# Fitting a helical minibinder to a putative acetyltransferase

The chemical problem at this site was its mixed character. The target, a putative acetyltransferase from Elusimicrobiota, presented nonpolar strands, glycine-rich loops and a helical stretch bearing charged side chains. A binder had to cover greasy surface while compensating any polar groups it took out of water.

Target sequence: MREKLKEKAPFVNSTAYVHKTAVIMGDVKVGENVSIWPGAVLRGDIAAIEVADNANIQDNAVIHVNYDFPSIIGKGTTLGHNAIVHGGKIGANCLIGMGAIVLESEVGDNCIIGAGSVVTAGKKIPPGSLVLGSPAKIVRELTEDEVNGIIKNAKEYIELGKHYKEYAEEV

Starting design, a minibinder with two helices: QSMREREIRMLRQEMRIVEEYIEQLERELADDDGGDGSESRREKREAIADMQEQLAELRVQLADLQR

Predicted starting complex, target first:
């Protein structure tokens, strides 16, 4: 682990829930009503990480960066269990499925990257896309119900995060 | 409990997405009478196999959550 004395410190909005086992290092900005769950790792050492309002970063998910490739997680986006974002921009209201990997790519608003998919570097995924496979391919547009499902899930995680903040006490 | 129920719901949604894609590819193979050639059909069969493997993994995860 790097020393914190001379490194940029994370900025975490007071409304966010961050589990005590999560690791947040360096230049990381966490927005309003974000929840970050057990074992997540956000390391903004080479470039910045931004997690926009209402996003949730689930158990054991990893956000890292690369030289010239900051990582941006858009508003209301879900980063599923064990998912990896390694540089690039994820739009608003996306679902990055469990165990999916997104490398140095741009993902538009309202997308699903299906569980276990691998988005290789340099991709530009249009808004409203369903993306599956390893290597990943755009397979169709999302339905309105699928987009609404993403939004509903993110809202549930906001409420869950508020509950965990209130429950976490001294003892 | 509440957390487990949400995980199950999300996992089932991801399984449904994979299942529907498999069905789409199977339908395309049934309707494709060779216009695209053997390589296109091979790519679709490989995608189905990959998705079936992913679905099997998701089923294991679902079973673990329901125990």
């Amino acid at each position: 682990m790097r020393e914190k004395l001379k490194e940029k410190a994370p900025f975490v909005n007071s409304t966010a829930y961050v589990h005590k086992t999560a690791v947040i290092m360096g230049d990381v900005k966490v927005g309003e009503n974000v929840s970050i769950w057990p074992g997540a790792v956000l390391r903004g050492d080479i470039a910045a990480i931004e997690v926009a309002d209402n996003a949730n970063i689930q158990d054991n998910a990893v956000i890292h960066v690369n030289y010239d490739f900051p990582s941006i997680i858009g508003k209301g986006t879900t980063l599923g269990h064990n998912a990896i974002v390694h540089g690039g921009k994820i739009g608003a209201n996306c679902l990055i499925g469990m165990g999916a990997i997104v490398l140095e790519s741009e993902v538009g608003d309202n997308c699903i990257i299906g569980a276990g998919s691998v988005v290789t570097a340099g991709k530009k995924i249009p808004p409203g896309s369903l993306v599956l496979g390893s290597p990943a391919k755009i397979v169709r547009e999302l339905t309105e119900d699928e987009v609404n499902g993403i939004i509903k899930n993110a809202k549930e995680y906001i409420e869950l995060g508020k509950h965990y903040k209130e429950y976490a006490e001294e003892v | 409990q509440s957390m487990r129920e949400r995980e199950i719901r999300m996992l089932r949604q991801e399984m449904r997405i994979v299942e529907e894609y498999i069905e789409q590819l199977e339908r395309e193979l049934a309707d494709d009478d060779g216009g695209d050639g053997s390589e296109s059909r091979r790519e679709k069969r490989e995608a189905i196999a990959d998705m079936q493997e992913q679905l099997a993994e998701l089923r294991v995860q679902l079973a673990d959550l329901q125990r």

The structures here were modeled, so every effect on binding is a prediction and none is a measurement. Each trial made one substitution in the parent, the best binder up to that point.

## Around the target's Met98

Leu11 to Gln, in the binder's first helix, underperformed in silico. Leucine had rested against the target's Met98, and the variant could not be placed reliably. A polar amide was probably a poor partner for methionine's greasy side chain.

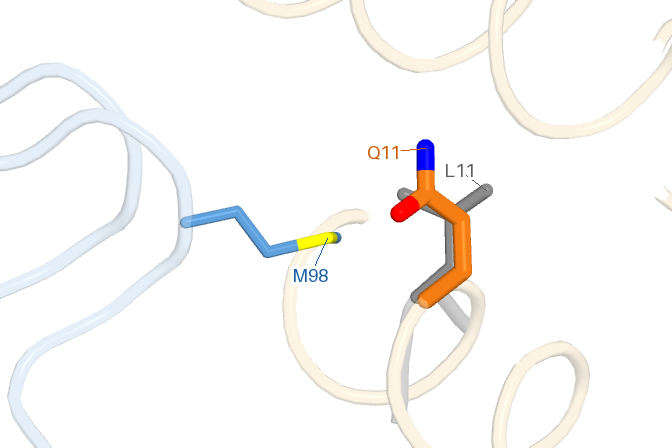
Leu11 to Gln beside the target's Met98, with the old side chain gray, the new one orange and target residues blue. In every panel, a dashed line is a polar contact in that particular model; the text follows the consensus of the predictions, so the two can differ.

Glu14 to Thr was predicted to diminish binding. The glutamate had lain against the target's Gly97 and Ala115 and hydrogen-bonded to the backbone of Met98 and Ala115. The variant's position was uncertain, but threonine was presumably too short to reach those backbone groups.

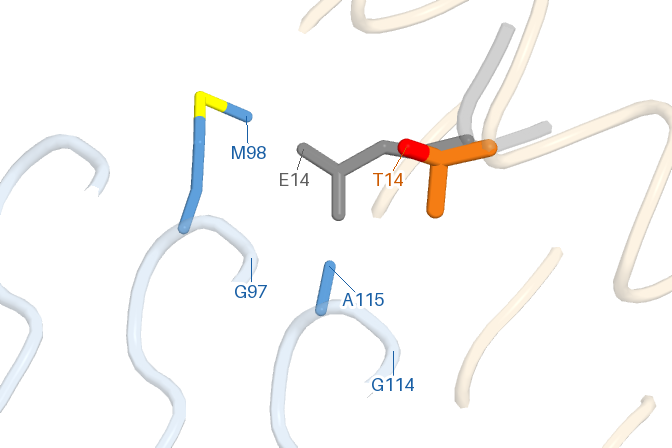
Glu14 to Thr with the target's Gly97, Met98, Gly114 and Ala115.

Gln61 to Gly, in the second helix, made no appreciable difference. Glutamine had only grazed the target's Met98, and glycine made no lasting contact, so there was apparently little to lose. The parent was retained.

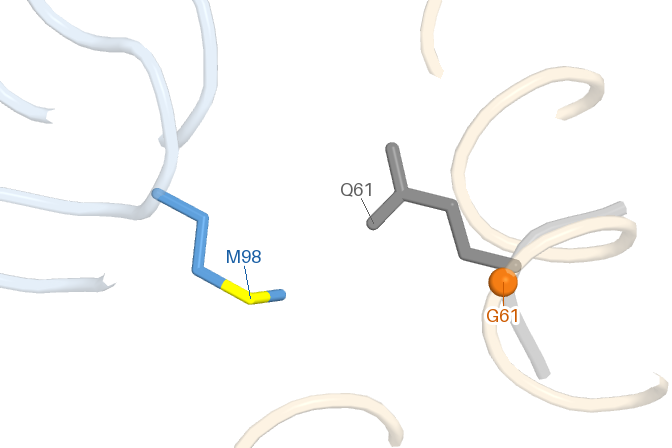
Gln61 to Gly near the target's Met98.

## The nonpolar strands

With Tyr21 to Ser, the binder underperformed in silico. The ring, on the first helix, had covered the target's Leu132 and Val139. No dependable complex emerged with serine, whose small polar side chain could hardly have covered that patch.

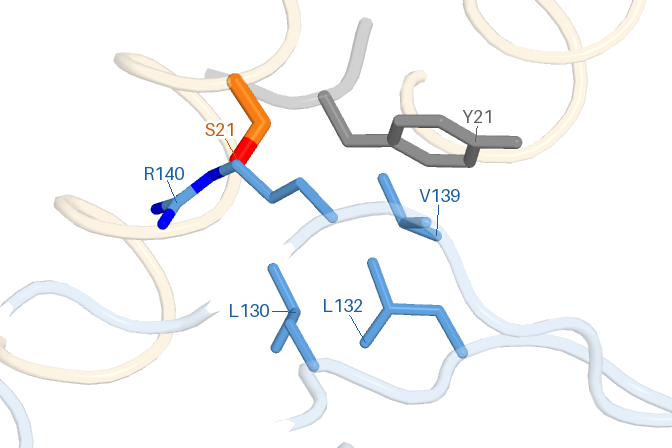
Tyr21 to Ser with the target's Leu130, Leu132, Val139 and Arg140.

Ile17 to Val, one helical turn away, performed on a par with the parent and was not adopted. Isoleucine had touched the target's Ile112, Leu130 and Leu132, whereas valine reached only Leu130. The lost contacts seemed to have contributed little.

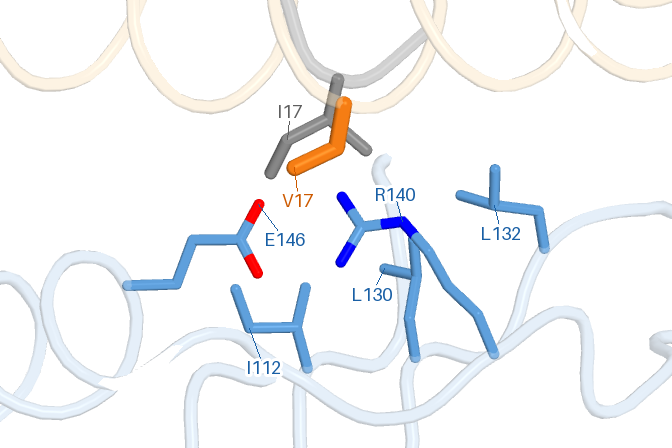
Ile17 to Val with the target's Ile112, Leu130, Leu132, Arg140 and Glu146.

Met51 to Arg was predicted to diminish binding. Methionine had leaned from the second helix onto the target's Leu132. The variant had no well-defined placement, plausibly because a charged group is costly to bury beside leucine.

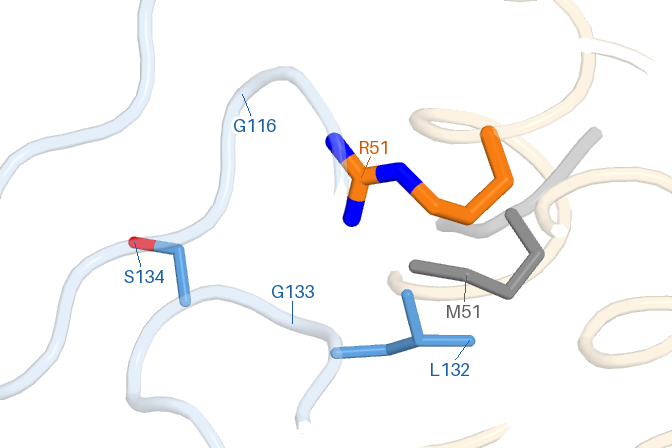
Met51 to Arg with the target's Gly116, Leu132, Gly133 and Ser134.

## The start of the binder's first helix

Glu7 to Lys left predicted binding about level. Glutamate had hydrogen-bonded to the target's His81 but sat near the like charge of Asp59. Lysine gave up both the bond and the repulsion, and lay against His81 and Met98. These effects may have canceled, and Glu7 stayed.

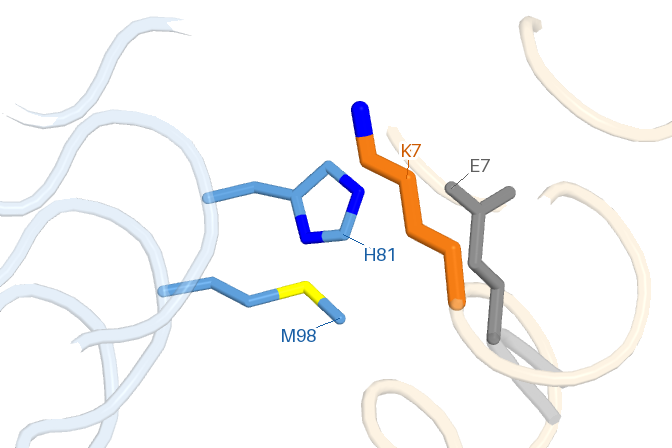
Glu7 to Lys with the target's His81 and Met98.

Arg6 to His also brought no clear change. Arginine had touched the target's Leu160; histidine instead met Glu156 and Tyr157, hydrogen-bonding to the glutamate. The exchange appeared to be even, and the starting design remained the parent.

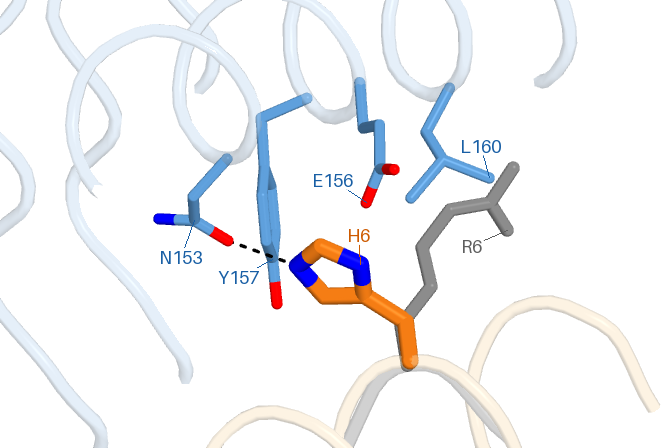
Arg6 to His with the target's Asn153, Glu156, Tyr157 and Leu160.

## The strands and neighboring loops

Tyr21 to Ile underperformed by a wide margin in silico. Tyrosine's cover over the target's Leu132 and Val139 was removed, and the model could not settle on a binding position. Isoleucine is nonpolar but short and branched near the backbone, so it may have lacked the necessary shape.

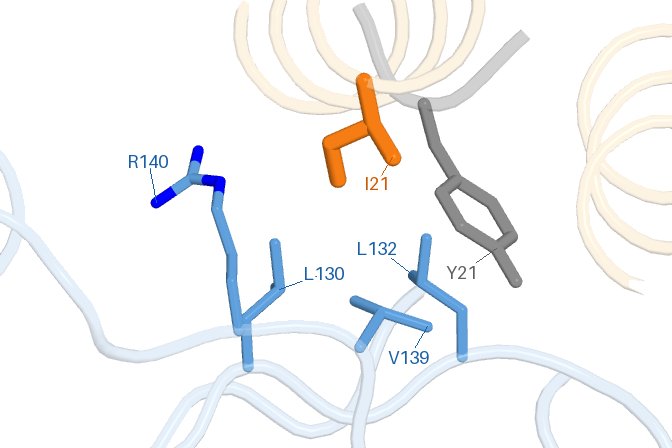
Tyr21 to Ile with the target's Leu130, Leu132, Val139 and Arg140.

Tyr21 to Leu was predicted to diminish binding too, though less severely, and again left the complex uncertain. Since serine, isoleucine and leucine all fell short, the target's Leu132 and Val139 seemed to need tyrosine's reach or flat ring. Hydrophobicity alone was evidently insufficient.

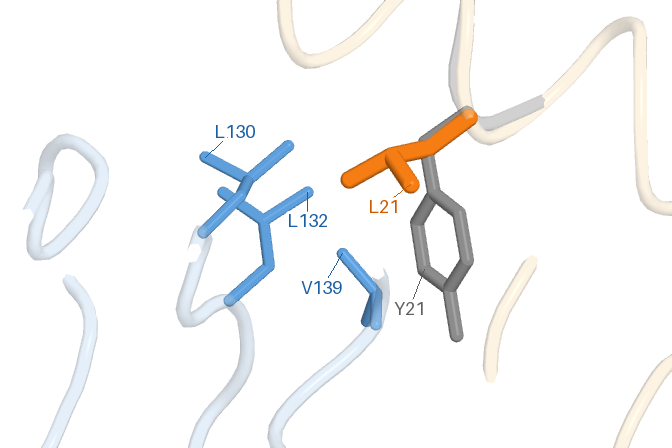
Tyr21 to Leu, overlaid on the parent's pose, with the target's Leu130, Leu132 and Val139.

Asp50 to Tyr, in the second helix, outperformed the parent in silico and was carried forward. Aspartate had made no persistent contact. Tyrosine lay against the target's Gly133 and Ser134 and hydrogen-bonded to the backbone of Gly116, while the binder's Glu7 lost its packing against His81. Small loop residues leave backbone accessible, which probably suited a flat ring with a polar tip.

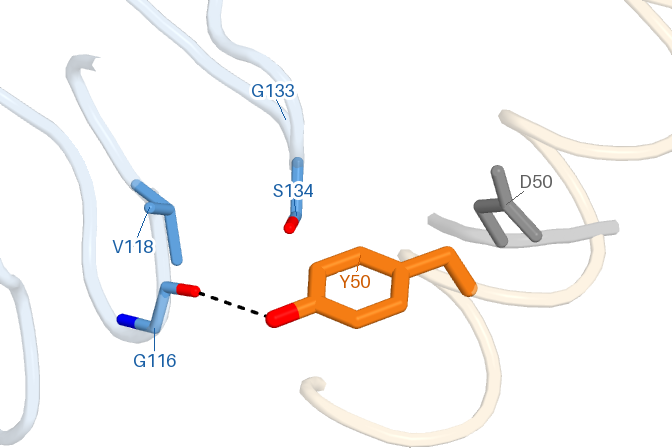
Asp50 to Tyr with the target's Gly116, Val118, Gly133 and Ser134.

Leu58 to Tyr, two turns along, was predicted to diminish binding sharply. Leucine had sat against the target's Ala115, and the variant yielded no trustworthy arrangement. The larger, rigid ring may have crowded the loop.

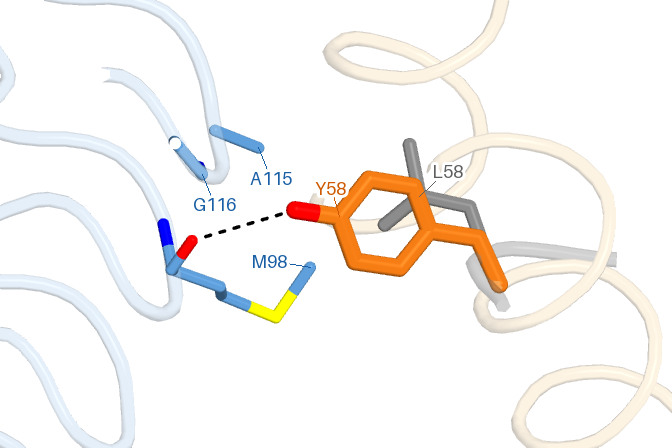
Leu58 to Tyr with the target's Met98, Ala115 and Gly116.

Ile17 to Phe was predicted to boost binding and joined Tyr50 in the parent. Phenylalanine kept the contacts with the target's Ile112 and Leu130 and exchanged Leu132 for Glu146. Elsewhere, the binder's Met51 came against Leu132 and its Glu14 lost touch with Gly97. Given that valine had been neutral, the ring perhaps filled space that neither smaller side chain reached.

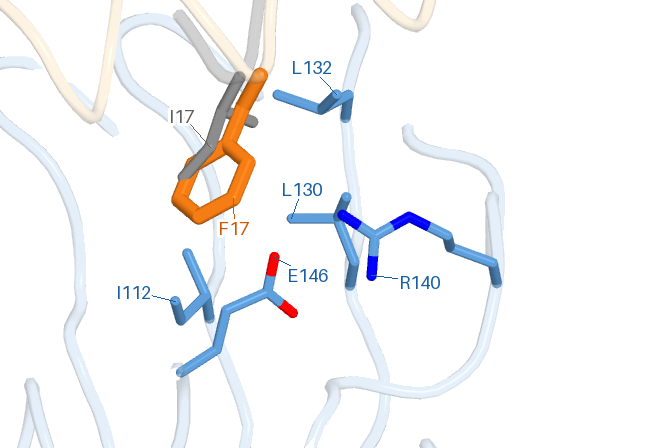
Ile17 to Phe with the target's Ile112, Leu130, Leu132, Arg140 and Glu146.

## The binder's first helix and the target's helical face

Gln13 to Ser outperformed the parent in silico and was kept. Neither side chain made sustained contact with the target, so direct interactions did not explain the result. The binder's Glu14 did settle against the target's Gly97 and Met98, while Met51 left Leu132, which suggested an indirect adjustment.

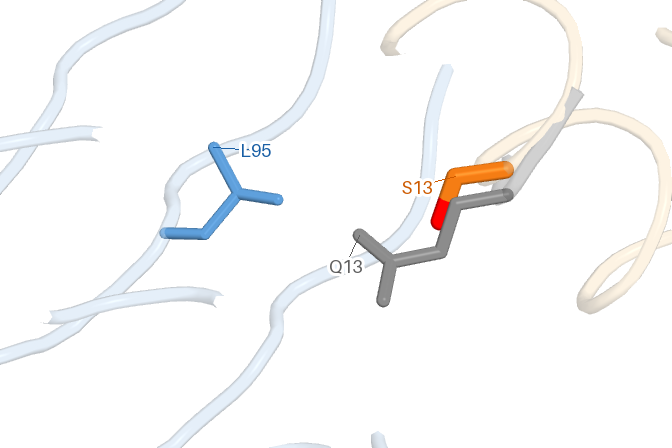
Gln13 to Ser near the target's Leu95.

Arg9 to Trp underperformed in silico. Arginine's salt bridge with the target's Glu156 gave way to ring contacts with Gly149 and Asn153. The binder's Met51 regained Leu132, and its Glu14 slipped from Gly97. The added surface probably could not repay the lost charge pair.

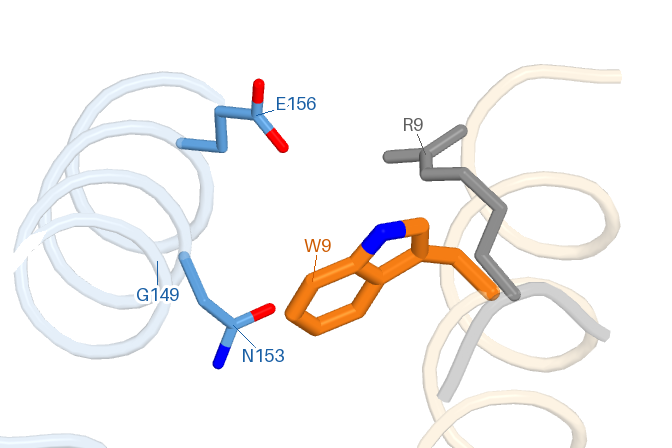
Arg9 to Trp with the target's Gly149, Asn153 and Glu156.

Arg6 to Leu was predicted to boost binding, and it entered the parent. By this stage Arg6 had formed a salt bridge with the target's Glu156; leucine instead nestled against Asn153, Glu156 and Tyr157. The binder's Arg9 gained a hydrogen bond to Asn153, although it also neared the positive Lys152. Its Met10 met Asn153, and its Glu14 lost packing against Met98. With Arg9 already pairing with Glu156, a compact nonpolar side chain may have served better here than arginine or histidine.

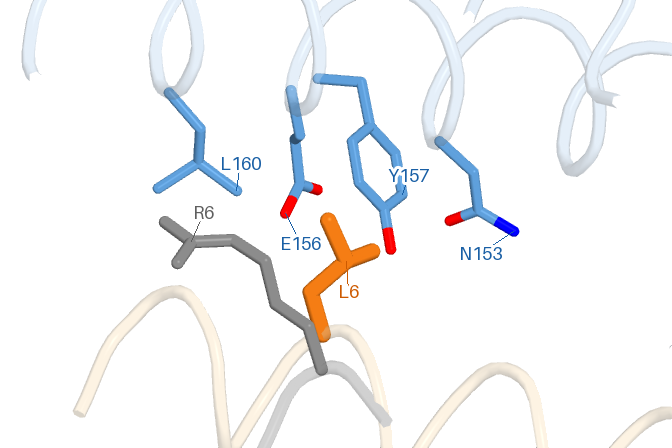
Arg6 to Leu with the target's Asn153, Glu156, Tyr157 and Leu160.

Arg9 to Trp, now tried alongside Leu6, underperformed heavily in silico. Tryptophan again touched the target's Gly149 and Asn153. It removed the repulsion from Lys152 but sacrificed the Glu156 salt bridge and the Asn153 hydrogen bond. The binder's Leu6 and Met10 also lost Asn153, and its Glu14 lost Leu95. The penalty was perhaps larger this time because Arg6 was no longer available to partner Glu156.

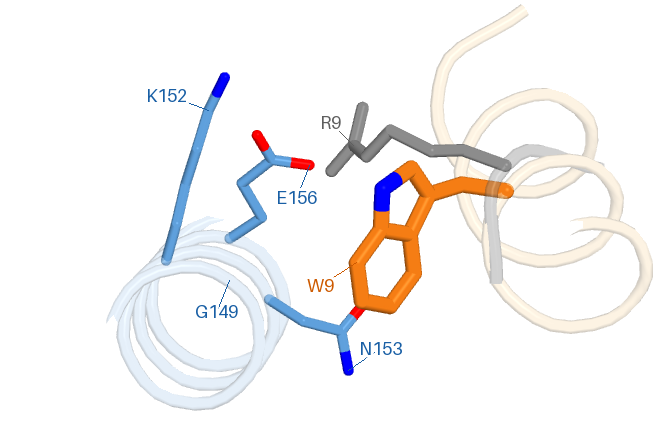
Arg9 to Trp with the target's Gly149, Lys152, Asn153 and Glu156.

## What the target wants from a binder

The best design combined Leu6, Ser13, Phe17 and Tyr50. It far outperformed the starting design in silico, and its interface was modeled with confidence.

Final design: QSMRELEIRMLRSEMRFVEEYIEQLERELADDDGGDGSESRREKREAIAYMQEQLAELRVQLADLQR

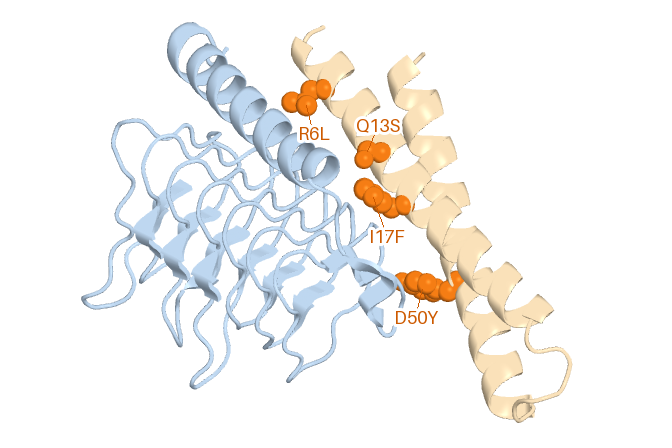
The final complex, with the target pale blue, the binder pale orange and side chains that differ from the start as orange spheres.

Over the target's strands, the predictions favored aromatic side chains: Phe17 on Ile112 and Leu130, and Tyr21 on Leu132 and Val139. At the loops, they favored backbone hydrogen bonds, from the binder's Glu14 to Met98 and Ala115 and from its Tyr50 to Gly116. Leucines at binder positions 11 and 58 supplied nonpolar cover for the target's Met98 and Ala115.

On the target's helical face, the preferred pairing was the binder's Leu6 against Tyr157 and its Arg9 bridging to Glu156. Serine was favored over glutamine at binder position 13 for unclear reasons, while positions 7 and 61 tolerated the substitutions tried. The binder's Met3, against Trp37, and Glu20, paired with Arg140, belonged to the interface but were never varied.

The predictions argued against shortening Glu14, replacing Tyr21 with a smaller side chain, putting a polar group at position 11 or a charge at 51, and placing a bulky ring at 9 or 58.